User: What surface does this minibinder cover on Thioredoxin domain-containing protein 9, from Chromadorea?

Target: MNHCAEKMLSEQLLKVVKIAEEEVDCQIEKYNNLDENDLEAVRKRRLQELKKKQLQKQEWLKNGHGAYEEIPDERNFFDVVKKSAKVVCHFYLPTTERCKIFNKHLEKIAAKHLETRFIYANAEKFPFVTTRLRIRVIPTIVVVINSNTVDYIRGFDDLGGKDEFRTETLEWRLSWSKVLEYNGPSYLRGSGTTVANLVKGVRKKVRGNEANGDSDDDSDDW

Starting binder: MNLDEILEDFERLGLRAILELRAAGIDLPIDLLAEYFDMTVEEFEEALREVAAEPEEEGDDAEFERAYRREMRPKFIRFVRERQ

The two are predicted to dock like this:
Amino acid sequence: MNHCAEKMLSEQLLKVVKIAEEEVDCQIEKYNNLDENDLEAVRKRRLQELKKKQLQKQEWLKNGHGAYEEIPDERNFFDVVKKSAKVVCHFYLPTTERCKIFNKHLEKIAAKHLETRFIYANAEKFPFVTTRLRIRVIPTIVVVINSNTVDYIRGFDDLGGKDEFRTETLEWRLSWSKVLEYNGPSYLRGSGTTVANLVKGVRKKVRGNEANGDSDDDSDDW
Amino acid sequence: MNLDEILEDFERLGLRAILELRAAGIDLPIDLLAEYFDMTVEEFEEALREVAAEPEEEGDDAEFERAYRREMRPKFIRFVRERQ
């Protein structure tokens, strides 16, 4: 490296260090304006929150969350519903191709959402539950929160009405009941997604909505 | 729908199936049956007495429930045999 390049690099490094030093000084001044009791209360609250989250995650893993498993009988259905606050149950038939599509997507979703227990059940082995829940269409996904059925997804009508839909579209549809939270891109929502919501999501992501030349959402009369 | 209420109906069908086995001369070990229902022996015996005092179901679901209880009977027998 010649002398001129070393001097330029050194000056640039000094500018970066000065900017970083000013950022650190600002953060130190912010902390210096808090008394010791306030800082200790914040640290204690954060530690308690981390312990709570870790205990919650351990309980979910203990109850089989993260996997997408078939349950063998109707007693097991009630056991799952009692142990897990959020349950998604896919009632299937082995001869129905659309059920295989749901299984493929639900297995991926289950791995992403530990807060929710994902199971599937052969509808022919669950005559009591399917009768009482009035399940008359296969496939049907039943959403249970705190031992109450709160949502039913019957077939693919809410997912575009076709066999080809993305995993994120099903994830979004499940989020209607809040059995899980959808954190994916707005453009992967189903045909029921409003153009305004999709446009707002893109504009917020692009920061202040001034970069309007990048419009990649076109559903509904977009 | 409240699934706790549906579970109560499910358990009531199971308890009636056990009463039907007893009426047929099949007396399964009460401690194992209580375990199946996640009850103490005392809770299980009280539940059986309560169901025995109830009238049989009438209405649209009665035939389904009778057919379902017939399927439950061999399941209870198998449950006991697997644990002996």

Reply: It covers a mostly helical, hydrophobic patch around target F77, F78, V81 and F128, bordered by charged E74, R75 and R132 and a strand carrying T149. The binder meets it mainly with helices 1 and 4. All structures and outcomes here are computed predictions, not laboratory measurements.

User: How does the first round go, with M to F at position 1?

Reply: It comes out level in the prediction, so the starting design stays. This loop residue trades packing against target R132 for R134, keeping L133 and its backbone hydrogen bonds with T149.

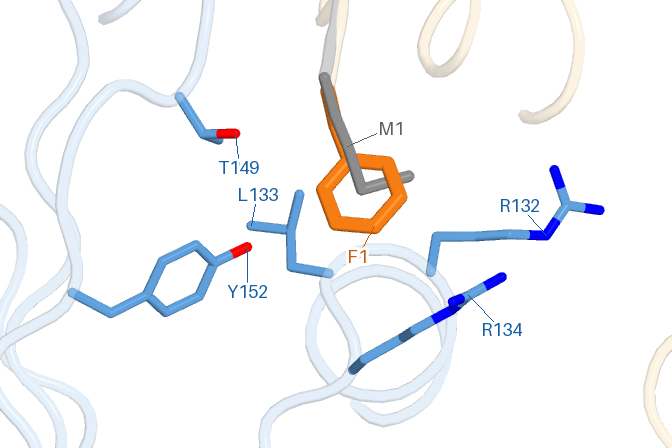
M to F at position 1 near target R132, L133, R134 and T149, with the old side chain gray, the new orange and target residues blue. Dashes in these pictures mark polar contacts in a single prediction; some don't hold up in repeat predictions, and the text doesn't count them.

User: And E to R at position 11, in helix 1?

Reply: Another tie, and it is not kept. A salt bridge with target R75 gives way to a like charge near target K82, suggesting that bridge matters little.

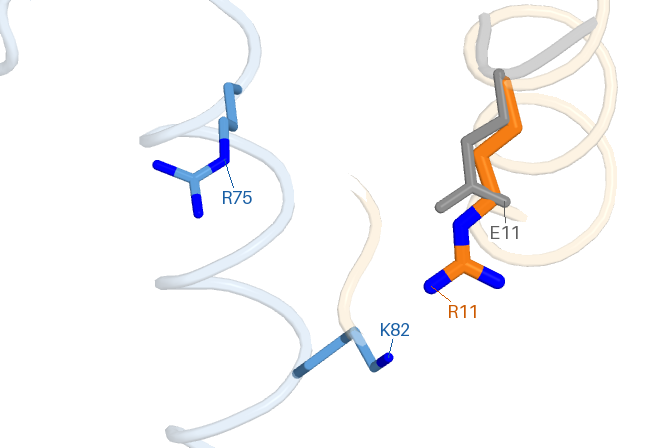
E to R at position 11, with target R75 and K82.

User: What about I to L at position 6, E to Y at position 71 and F to Y at position 79?

Reply: Together they come out ahead and are carried forward. In helix 1, L6 touches target F78, F128 and R132, as I6 does. In helix 4, Y71 gains packing against target P127, while Y79 makes no lasting contact. Binder Y36 and K75 now engage target D73, though binder F64 loses target P127. No single change can take the credit.

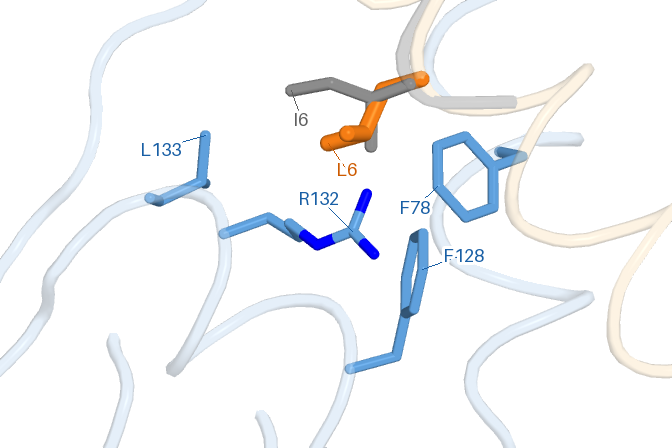
I to L at position 6, with target F78, F128 and R132.

User: F to W at position 10?

Reply: The prediction puts it ahead, making it the best design so far. Both rings reach from helix 1 to target E74, R75, F78 and F128, but the larger indole probably fills the site better. Binder D38 gains a salt bridge with target K82, while binder E11 loses its bridge.

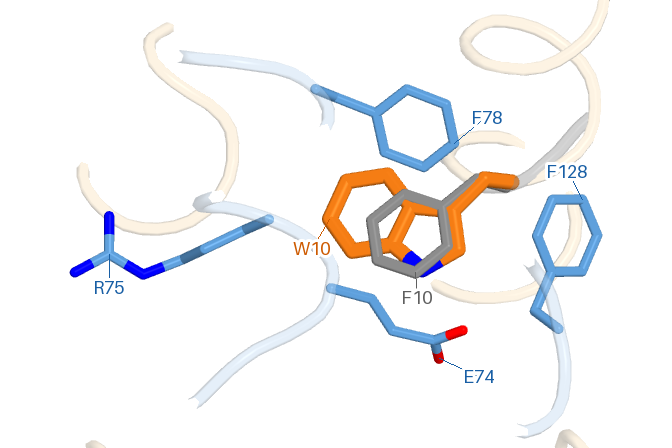
F to W at position 10, with target E74, R75, F78 and F128.

User: Then W to H at position 10?

Reply: It comes out behind, so W10 stays. Histidine keeps target F78 and F128 but loses E74 and R75, and the binder's links to target D73 and K82 vanish. A smaller, more polar ring seems to cover this site poorly.

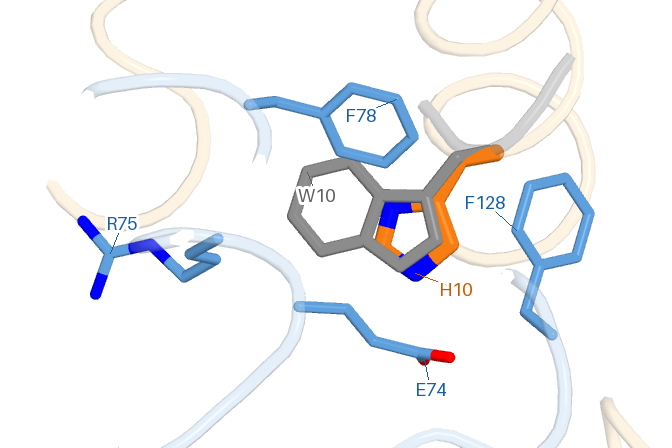
W to H at position 10, with target E74, R75, F78 and F128.

User: How about L to F at position 3, W to Q at position 10 and P to M at position 55?

Reply: That set falls far behind. Binder F3 adds target F78 and L133 to the leucine's contacts around F77, V81 and V144. Binder Q10 hydrogen-bonds to target E74 but stops packing against E74 and R75, and loop position 55 has no stable contact either way. Losing the indole plausibly hurts, but the effects cannot be separated.

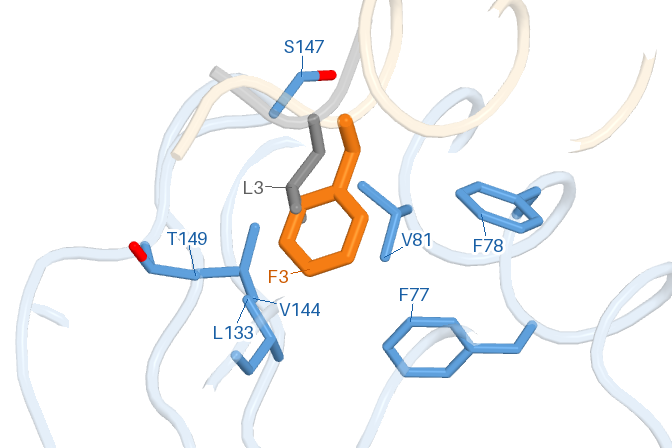
L to F at position 3, with target F77, F78, V81, L133 and V144.

User: Y to D at position 79?

Reply: This lands behind the best design so far. The tyrosine only grazes target R75, whereas aspartate sits near target D73, which loses its contacts with binder Y36. Repulsion between the acids is a likely cause.

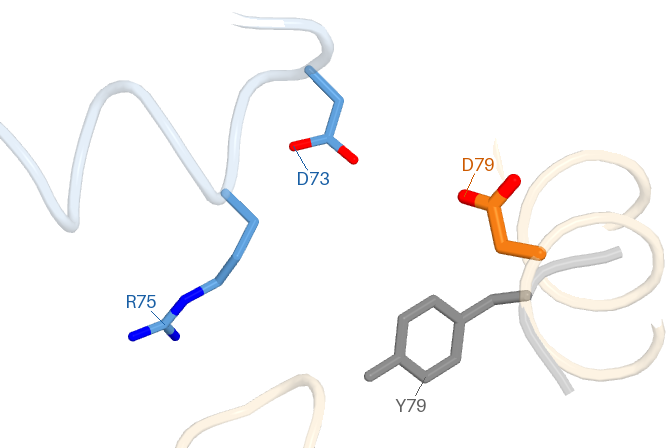
Y to D at position 79, with target D73 and R75.

User: What does M to F at position 1 do on the current design?

Reply: It comes out even again, and M1 stays. The ring shifts from target R132 toward R134, while the backbone bonds to T149 persist.

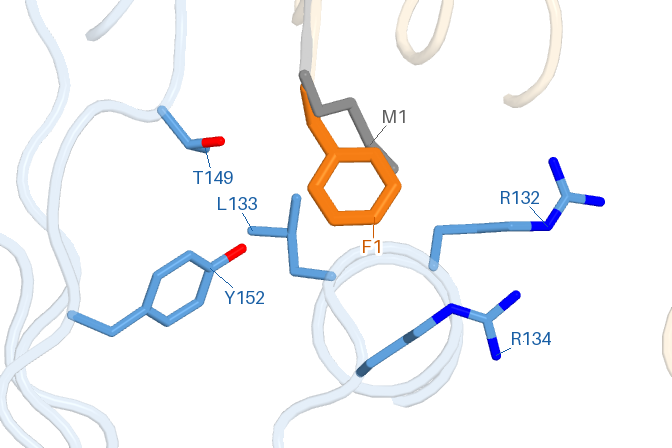
M to F at position 1, with target R132, L133, R134 and T149.

User: E to R at position 65, in helix 4?

Reply: Neither ahead nor behind, so E65 remains. Its salt bridge with target R132 becomes a pairing of like charges, but binder D61 picks up R132, which may compensate.

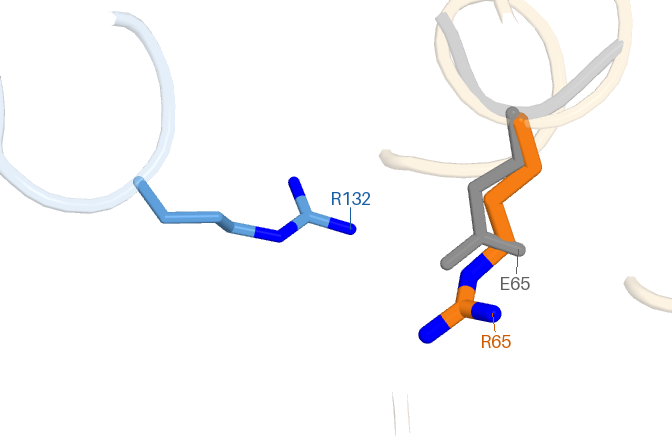
E to R at position 65, with target R132.

User: And L to M at position 13, F to L at position 64 and Y to F at position 79?

Reply: The trio comes out behind. Binder M13 still rests on target F128, and binder F79 still skims target R75. In helix 4, L64 keeps target T131 but loses P127 and F128, and binder Y68 stops packing against target E74. The thinner packing may be responsible, though no change is isolated.

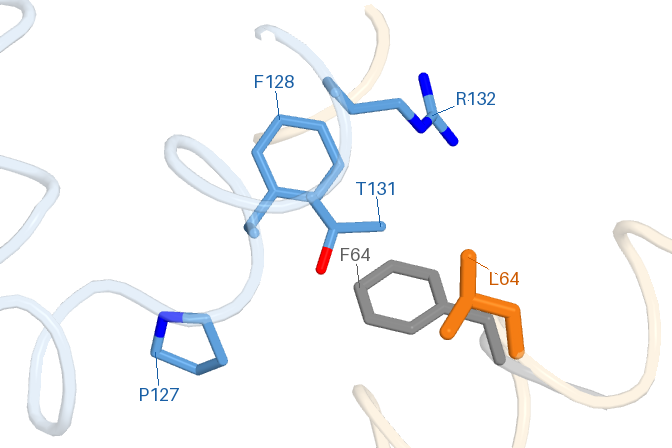
F to L at position 64, with target P127, F128 and T131.

User: What of M to Y at position 1, L to Y at position 7 and E to P at position 65?

Reply: In the prediction they fall behind. Binder Y1 adds a hydrogen bond to target R134, and binder Y7 adds one to target R75 while keeping F78. Proline removes the salt bridge with target R132 and may distort helix 4, but any of the three could contribute.

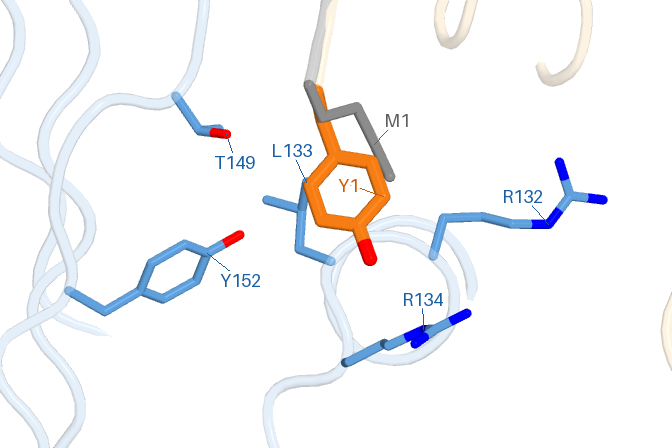
M to Y at position 1, with target L133, R134 and T149.

User: L to S at position 6?

Reply: It comes out far behind, and the binder can no longer be placed reliably. Leucine nestles against target F78, F128 and R132, and serine is probably too small and polar to replace it.

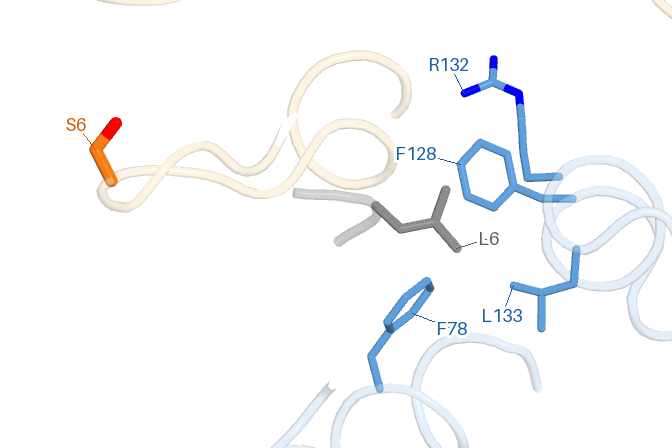
L to S at position 6, overlaid on the earlier design's pose, with target F78, F128 and R132.

User: K to M at position 75, in helix 4?

Reply: That ends up behind. Neutral methionine loses the salt bridge with target D73, and binder Y36 and D38 lose their bonds to target D73 and K82. The lysine may steady this edge of the interface.

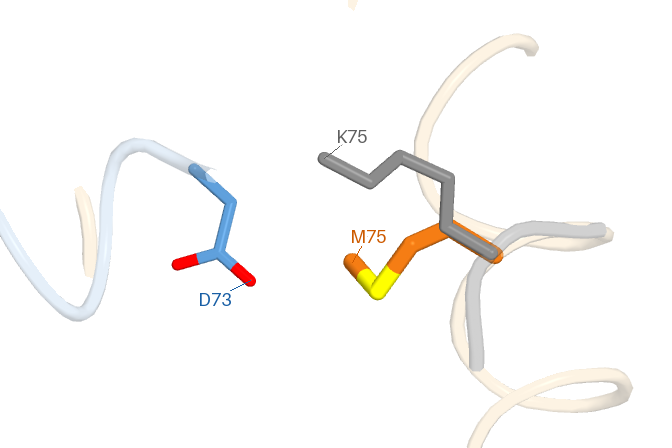
K to M at position 75, with target D73.

User: R to N at position 83, late in helix 4?

Reply: The prediction is about level, and R83 stays. Asparagine removes a positive charge near target R75 and makes no regular contact, so any repulsion there appears minor.

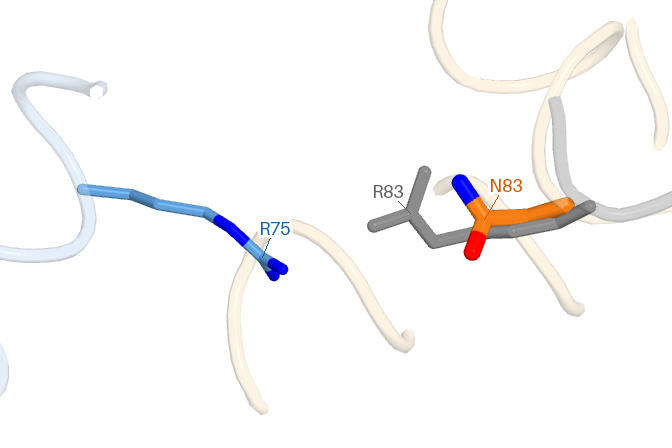
R to N at position 83, with target R75.

User: How about L to G at position 7, L to I at position 13 and E to Q at position 65?

Reply: They tie with the best design so far and are not kept. Binder G7 and Q65 now only brush target F78 and R132, respectively, while binder I13 retains target F128. New bonds from binder D4 to target S147 and binder D61 to target R132 may offset the losses.

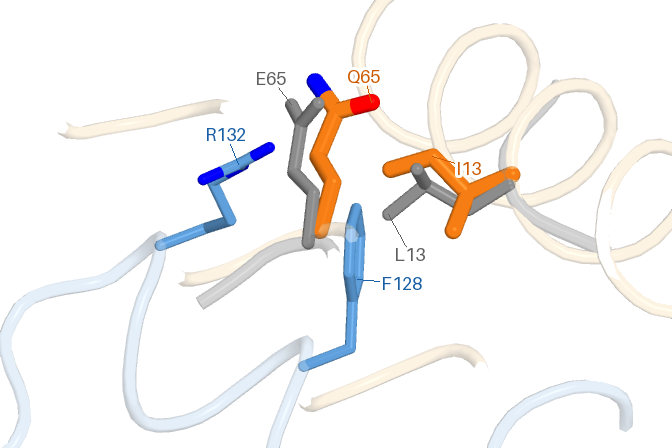
L to I at position 13 and E to Q at position 65, with target F128 and R132.

User: L to N at position 3, L to A at position 6 and D to S at position 9?

Reply: These come out far behind, with no dependable placement. The changes strip helix 1 of two leucines facing the hydrophobic patch and an aspartate paired with target R132. Lost hydrophobic bulk is a plausible reason, but each change's share is unknown.

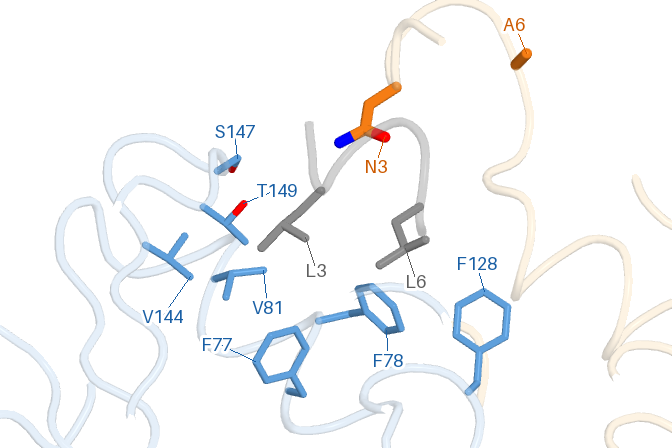
L to N at position 3 and L to A at position 6, overlaid on the earlier design's pose, with target F77, F78, V81 and F128.

User: D to P at position 9?

Reply: The prediction leaves it far behind, with the binder's position uncertain. Proline cannot form the aspartate's salt bridge with target R132, and it probably disrupts helix 1 between binder L6 and W10.

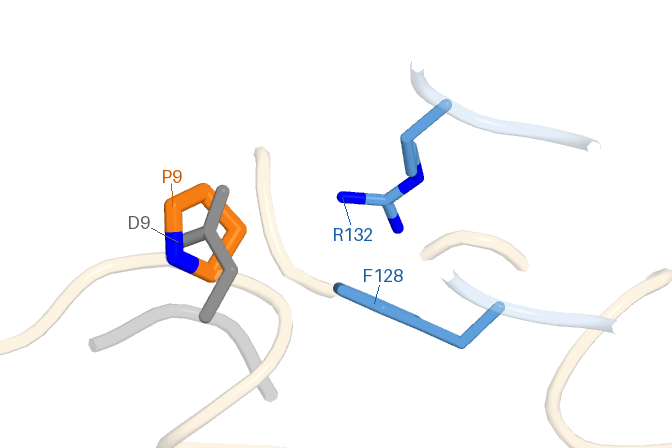
D to P at position 9, overlaid on the earlier design's pose, with target F128 and R132.

User: Which design is best overall?

Reply: The one from round four, carrying L6, W10, Y71 and Y79. It comes out far ahead of the start, with a confidently predicted interface.

Final binder: MNLDELLEDWERLGLRAILELRAAGIDLPIDLLAEYFDMTVEEFEEALREVAAEPEEEGDDAEFERAYRRYMRPKFIRYVRERQ

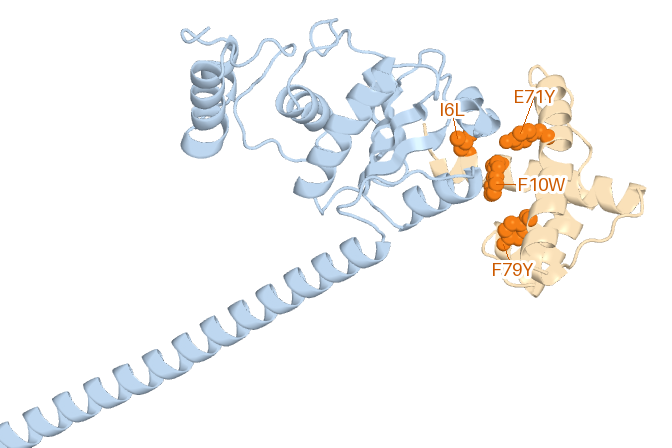
The final complex, with the target pale blue, the binder pale orange and side chains that differ from the start as orange spheres.

User: So what does this target want from a binder?

Reply: The predictions favor a hydrophobic face on helix 1: L3 against target F77, V81 and V144, and both L6 and a large aromatic at position 10, preferably W, against target F78 and F128. On helix 4, they favor aromatic F64, Y68 and Y71 around target P127, though the support for these and L3 comes only from contacts and combined changes. At the rim, the favored design pairs binder K75 and Y36 with target D73, and binder D9 with target R132.

Binder positions 1, 11, 65 and 83 tolerate the single changes tried. The things to avoid are small or polar residues at 6 and 10, an acid at 79, loss of the positive charge at 75, and proline within the contacting helices.